# Tuning an antibody Fv against a DUF1905 protein

The target is a DUF1905 domain-containing protein from Actinomycetes, and the sequence used may be just one domain of it.

Target sequence: MSEHITFQATPTTTDRGHIRLPLPVDPRTIWGRKKRHHVTGRIADIPFTGSIGFQGGTAFLVLSKDFRTRAGIEPGQPVTADLTEDTA

Starting Fv: VH: EVQLVQSGAEVKKPGSSVKVSCKASGYGSTKGALHWVRQAPGQGLEWIGYIYINTGITKYAQKFQGRVTLTSDKSTSTAYMELSSLRSEDTAVYYCARGTFDIYGFAVWGQGTTVTVSS VL: DIQMTQSPSSLSASVGDRVTITCRASEHIDKYLSWYQQKPGKVPKLLIYNANKLAEGVPSRFSGSGSGTDFTLTISSLQPEDVATYYCQHSYQLPATFGQGTRLEIK

Modelled complex:
């Protein structure tokens, strides 16, 4: 059984045009250190699954164009995420 | 366990506004999105929009964009739905509803608030 | 918007009958479909979530199946207390639309 996290964050655009949702807390402090952190839950109240990426010590989730369209997400506007580890 | 308690019935004239409240209580009651759904007499269920009580972030169905405003008061765990420029076809029972973290359906419903729009 | 179409719009069945109600999404919604029961004069009650998961306290005679666009709610042996209108709803994308409903009556 894994802890749920809830946070508000603003999706940002990378230099290469990818859209990332930054995590405000290091997921390793919540779920322990792991080779890969898979998450499931909701972003903007729409079901989400994905893996946490790290760059420069900063944790993030990639928001695909399909997911952003389904969830009504625009870069620069904050969203709420409710996530836990995906144990599958 | 989350509970949702709504404000009482309203009778309104066309062209006016109504504001319905929905107070959430129980553990985790403000973590998910709180949805608003209406049901006109003898009709089906119609999704209006949602709000996250803690952040104030909202989304609206296009049909209601411009007439509905969802707000919240985090300190009282209460959501509000205001519908303006009321017409007779807005006569309905208005529900607040939400899922739980593990359930992608509306597991919890308020008792409903009847809004009657008549001249 | 994803349209949710239920079939039939209404039906009558006898106690003990196996009843099926279908819901078709106009676009793929994966497994993100819920079924609700609304008895006359009552608020809706969640029966099934994620297409086939039984909600807390719901009798085991209720079941759900399907994925993608075609979904079914089944009552294995109809009981008198199952008189209600049944709604499907997706939560795959915004807006989270409902089906038009299926009214179930006892013969």
């Amino acid at each position: 059984m894994s802890e749920h996290i809830t946070f508000q964050a603003t999706p940002t655009t990378t230099d290469r045009g990818h859209i990332r949702l930054p995590l405000p807390v290091d997921p390793r402090t919540i779920w322990g250190r792991k080779k890969r952190h898979h998450v499931t839950g909701r972003i903007a109240d729409i079901p989400f699954t994905g893996s946490i990426g790290f760059q420069g010590g900063t944790a993030f989730l990639v928001l695909s164009k399909d997911f952003r369209t389904r969830a009504g997400i625009e870069p620069g506007q904050p969203v709420t995420a409710d996530l836990t580890e995906d144990t599958a | 366990e989350v509970q949702l308690v709504q404000s009482g019935a309203e009778v309104k004239k066309p062209g006016s506004s109504v504001k319905v409240s929905c107070k959430a209580s129980g553990y985790g009651s403000t973590k998910g999105a709180l949805h608003w759904v209406r049901q006109a007499p003898g009709q089906g269920l119609e999704w209006i929009g949602y709000i996250y009580i803690n952040t104030g972030i909202t989304k609206y169905a296009q049909k209601f964009q411009g007439r509905v405003t969802l707000t919240s008061d985090k300190s009282t765990s209460t959501a509000y739905m205001e519908l303006s420029s009321l017409r007779s076809e807005d006569t309905a029972v208005y529900y607040c509803a939400r899922g739980t973290f593990d359930i992608y359906g509306f597991a919890v419903w308020g008792q409903g608030t009847t809004v009657t729009v008549s001249s | 918007d994803i349209q949710m179409t239920q079939s039939p719009s209404s039906l009558s069945a006898s106690v003990g009958d196996r009843v099926t109600i279908t819901c078709r999404a106009s676009e793929h919604i994966d497994k993100y479909l819920s079924w609700y029961q609304q008895k006359p004069g009552k608020v809706p009650k969640l029966l099934i979530y994620n297409a086939n998961k039984l909600a807390e306290g719901v009798p085991s005679r209720f079941s759900g199946s399907g994925s993608g666009t075609d979904f079914t709610l089944t009552i294995s042996s109809l009981q008198p207390e199952d008189v209600a209108t049944y709604y499907c709803q997706h939560s795959y994308q915004l807006p989270a639309t409902f089906g038009q409903g299926t009214r179930l009556e006892i013969k």

The site combines a loop stretch from G41 to P47, strand residues including Q8, T80 and D82, and helical R70 and A71. Binder residues are marked HC (heavy chain) or LC (light chain), and unmarked residues belong to the target. Numbering is sequential along each chain.

All structures and binding changes here come from computation, and no measurement has confirmed them. Each candidate is built on and compared with the reference, the best design so far.

## 1. HC Y104N/LC L94P

HC Y104, in CDR-H3, hydrogen-bonds to the G41 backbone and lies against R42 and P47. LC L94, in CDR-L3, contacts I46 and A71 and bonds backbone to backbone with R70.

The result is a predicted loss. HC N104 bonds to R42, but LC P94 only grazes I46 and R70, and the backbone bonds from HC T100 and HC I103 to R42 disappear. Proline lacks an amide hydrogen, which may matter here, though either mutation could be responsible.

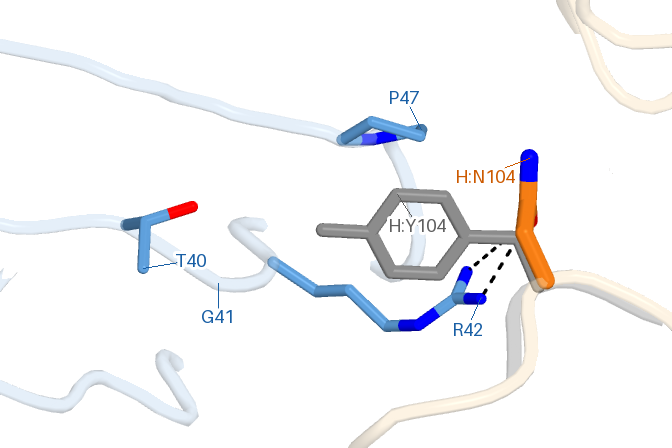
HC Y104N near G41, R42 and P47, with the old side chain gray, the new one orange and target residues blue. Dashes in these pictures mark polar contacts in a single prediction; some don't hold up in repeat predictions, and the text doesn't count them.

## 2. LC Y32I

LC Y32, in CDR-L1, rests against P47.

Isoleucine brings a predicted loss. It still touches P47, but LC Y92 loses a hydrogen bond to R70. A flat aromatic ring probably suits proline better than a branched side chain does.

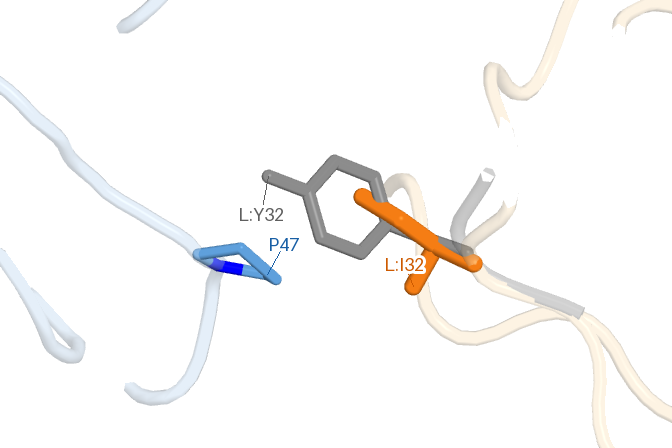
LC Y32I beside P47.

## 3. LC Q93L

LC Q93, in CDR-L3, lies along R70.

This candidate shows a predicted loss. Leucine keeps the contact, while the same LC Y92 bond to R70 drops out. Glutamine's polar amide may be a better neighbour for arginine.

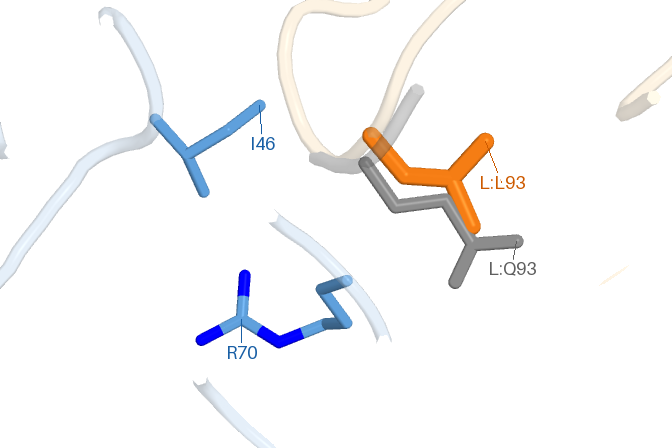
LC Q93L with I46 and R70.

## 4. LC I29V

LC I29, in CDR-L1, makes no lasting contact with the target.

Predicted binding is essentially unchanged. Valine also stays clear of the target, so the missing carbon seems to matter little.

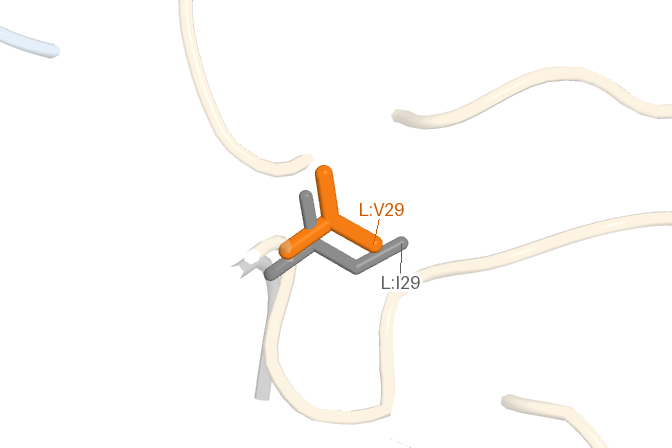
LC I29V, with no target residue near enough to draw.

## 5. HC F101H

HC F101, in CDR-H3, spreads across H4, D82, L83 and T84.

The prediction stays about level. Histidine keeps the H4 contact and hydrogen-bonds to D82, perhaps offsetting its reduced packing and the loss of bonds from HC T55 to T80 and HC I103 to R42.

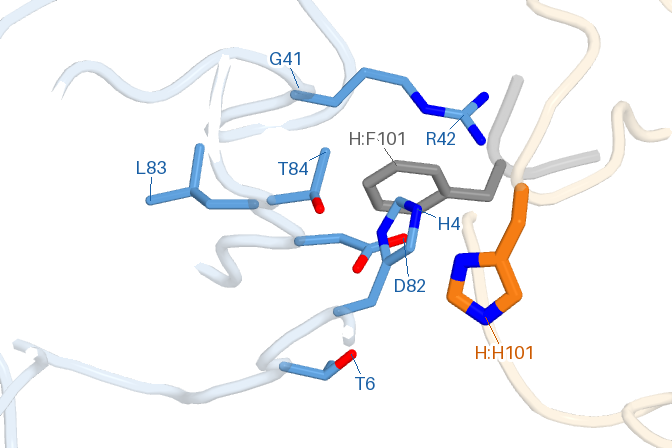
HC F101H among H4, D82, L83 and T84.

## 6. LC Q93E

This mutation puts a negative charge on LC Q93's contact with R70.

A predicted loss follows. Glutamate touches R70 without forming a salt bridge, and LC Y92 again loses a bond to that arginine. Since leucine also falls short, the position appears to prefer a neutral polar side chain.

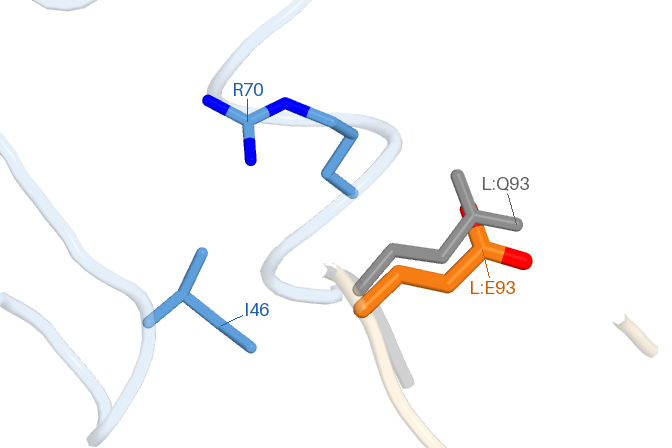
LC Q93E with I46 and R70.

## 7. HC T55N

HC T55, in CDR-H2, touches Q8 and hydrogen-bonds to T80.

Asparagine gives a predicted gain, and this candidate becomes the reference. HC N55 keeps those contacts and adds a hydrogen bond to Q8, while the HC F101 backbone picks up a bond to R42. An amide both donates and accepts hydrogen bonds, which likely helps it bridge these polar strand residues.

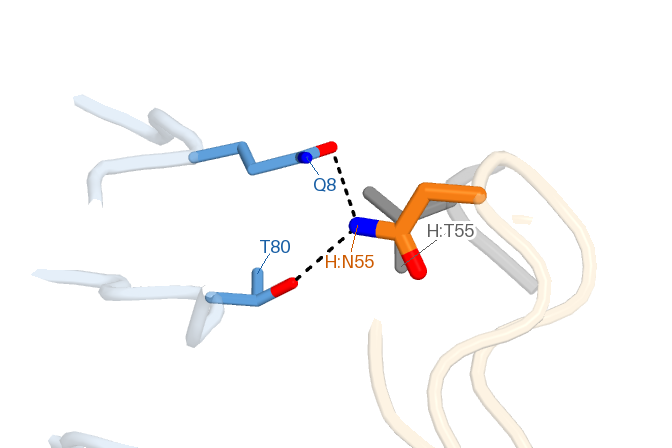
HC T55N beside Q8 and T80.

## 8. HC F101Y

HC F101 covers H4, D82, L83 and T84, and its backbone now bonds to R42.

Little changes in predicted binding. Tyrosine hydrogen-bonds to H4 and packs against H4 and D82, but gives up L83, T84 and R42. Again, a polar contact seems to compensate for those lost.

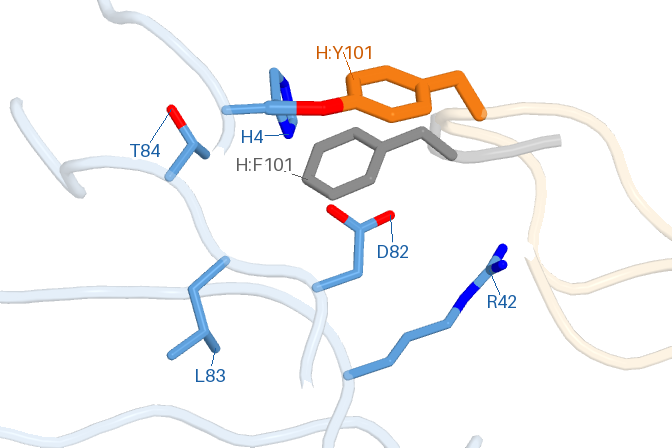
HC F101Y near H4, R42, D82, L83 and T84.

## 9. HC Y52I

HC Y52, in CDR-H2, hydrogen-bonds to the D45 backbone and leans on T80.

The outcome is a predicted loss. Isoleucine retains T80 but has no hydroxyl to offer D45, the likely cost. The HC F101 backbone bond to R42 also goes.

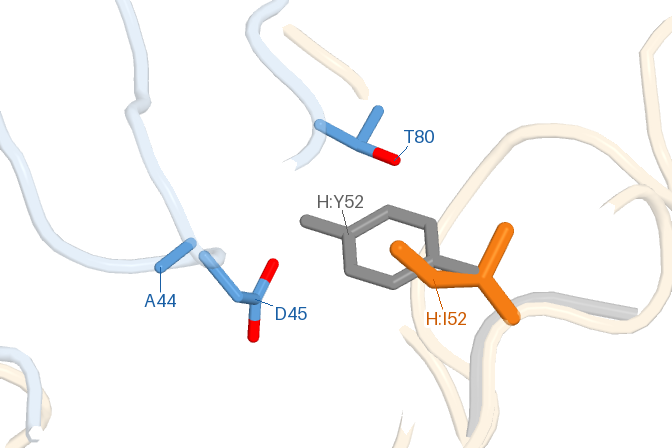
HC Y52I with A44, D45 and T80.

## 10. LC S91T/A96R

Both positions lie in CDR-L3. LC S91 only brushes I46 and P47, and LC A96 has no persistent target contact.

Together the mutations yield a predicted gain and become part of the reference. LC T91 makes the same faint contacts, while LC R96 forms a salt bridge with D45 and hydrogen-bonds to its backbone. Charge pairing is a plausible explanation, but neither mutation is tested alone.

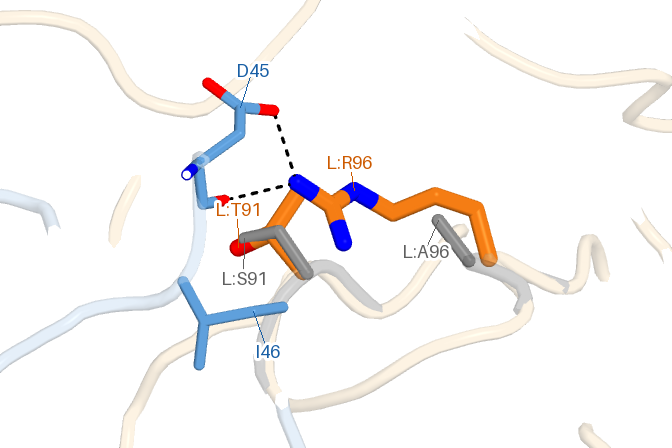
LC S91T/A96R near D45 and I46.

## 11. HC Y104W

HC Y104 bonds to the G41 backbone and covers R42 and P47.

Tryptophan leaves predicted binding about the same. It drops the hydrogen bond and lies across G41, R42, D45, I46 and P47. The broader contact apparently offers no net advantage.

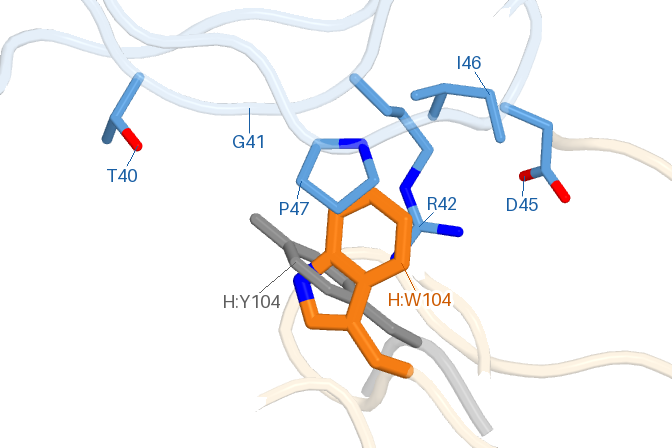
HC Y104W against G41, R42, D45, I46 and P47.

## 12. HC Y52R

HC Y52 links the D45 backbone with T80.

Here the predicted loss is large. Arginine keeps T80 and forms a salt bridge with D82, but abandons D45, and LC L94 loses contact with A71. Both replacements of this tyrosine forfeit the D45 backbone bond, suggesting that it matters, although the contacts do not explain arginine's steeper drop.

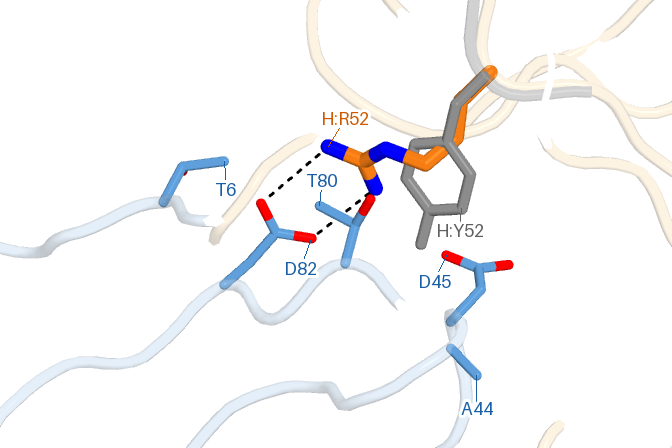
HC Y52R near D45, T80 and D82.

## 13. HC N55Q/LC Y92P

HC N55 hydrogen-bonds to Q8 and T80. LC Y92, in CDR-L3, packs against R70 and bonds to it through the backbone.

The pair produces a large predicted loss. The complex cannot be modelled reliably, so its contacts are unknown. Glutamine may be too long, or proline may distort CDR-L3, and these possibilities cannot be separated.

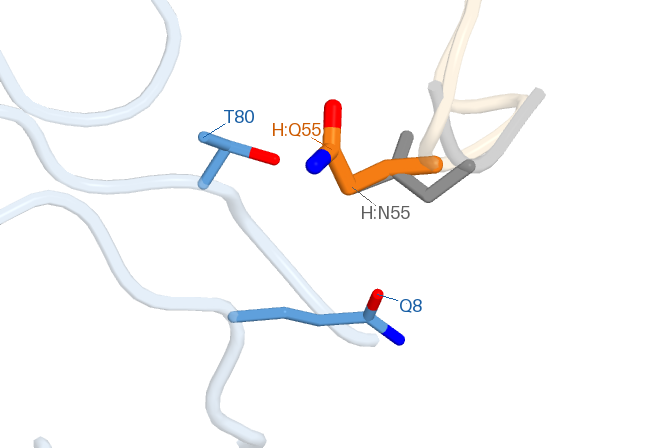
HC N55Q near Q8 and T80, with the variant overlaid on the earlier design's pose.

## 14. HC F101P

In the current reference, HC F101 touches H4, D82 and T84, with a backbone bond to R42.

The predicted effect is roughly neutral. Proline keeps the H4 contact and the R42 bond. Elsewhere, HC D102 bonds to H4, HC Y104 packs against G41, and LC Y92 gains a bond to R70. These adjustments may make up for the missing aromatic ring.

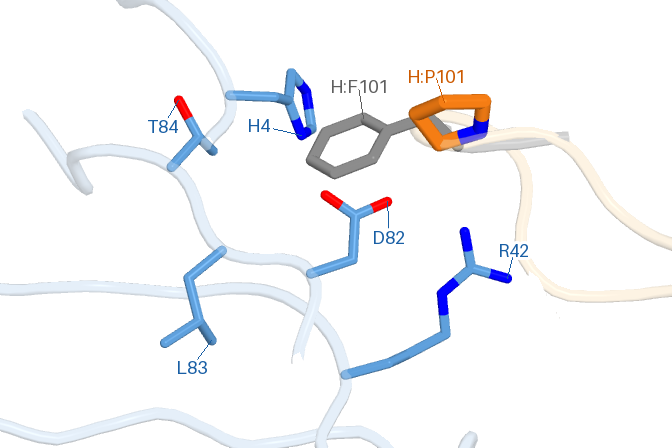
HC F101P with H4, R42, D82 and T84.

## 15. HC Y104I

HC Y104 sits on R42 and P47 while bonding to the G41 backbone.

Predicted binding holds about steady. Isoleucine preserves the packing without the hydrogen bond. As with tryptophan, covering R42 and P47 seems to be enough.

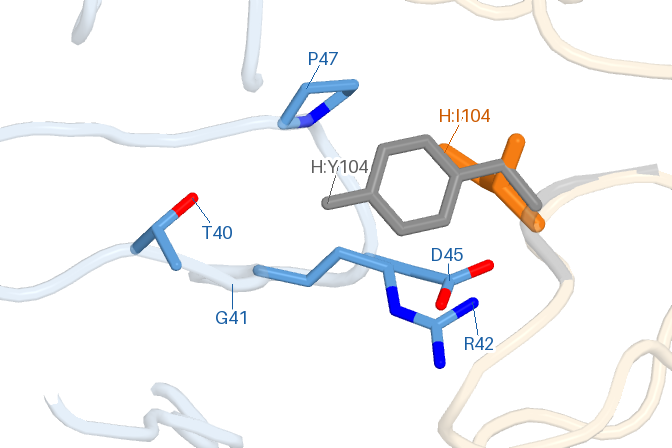
HC Y104I near G41, R42 and P47.

## 16. HC A33N

HC A33, in CDR-H1, sits directly against D45.

This mutation causes a large predicted loss. Asparagine touches and hydrogen-bonds to D45, but HC Y52 loses its bond to the D45 backbone. The larger side chain probably crowds an already well-surrounded aspartate.

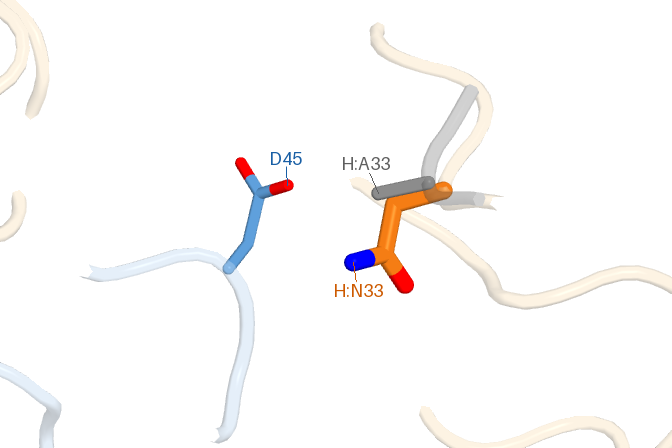
HC A33N beside D45.

## The final design and what the target favors

The best design carries HC T55N and LC S91T/A96R. It shows a large predicted gain over the start, with a confidently modelled interface.

Final Fv: VH: EVQLVQSGAEVKKPGSSVKVSCKASGYGSTKGALHWVRQAPGQGLEWIGYIYINNGITKYAQKFQGRVTLTSDKSTSTAYMELSSLRSEDTAVYYCARGTFDIYGFAVWGQGTTVTVSS VL: DIQMTQSPSSLSASVGDRVTITCRASEHIDKYLSWYQQKPGKVPKLLIYNANKLAEGVPSRFSGSGSGTDFTLTISSLQPEDVATYYCQHTYQLPRTFGQGTRLEIK

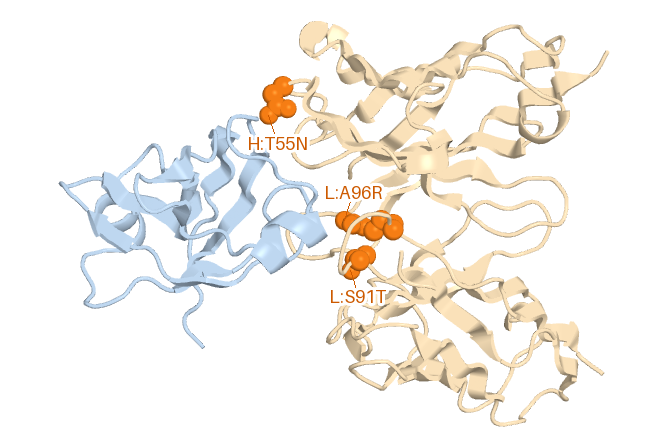
The final complex, with the target pale blue, the binder pale orange and side chains that differ from the start as orange spheres.

The predictions favor an interface centred on D45, with small HC A33 against it, HC H35 hydrogen-bonding to it, HC Y50 packing on it and HC Y52 holding its backbone. LC R96, introduced together with LC T91, supplies an opposite charge. Nearby, a short amide at HC 55 suits Q8 and T80.

On the light chain, the predictions favor aromatic LC Y32 over P47 and neutral, polar LC Q93 beside R70, flanked by the backbone bonds of LC Y92 and LC L94. CDR-H3 holds R42 largely through its backbone and allows more side-chain variety. HC 101 tolerates histidine, tyrosine or proline, and HC 104 accepts tryptophan or isoleucine.

The predictions argue against enlarging HC A33 or giving up HC Y52's bond to D45, even in exchange for a new hydrogen bond or salt bridge. They also disfavor isoleucine at LC 32 and leucine or glutamate at LC 93. Proline at LC 92 or LC 94 calls for caution, although each appears only alongside another mutation.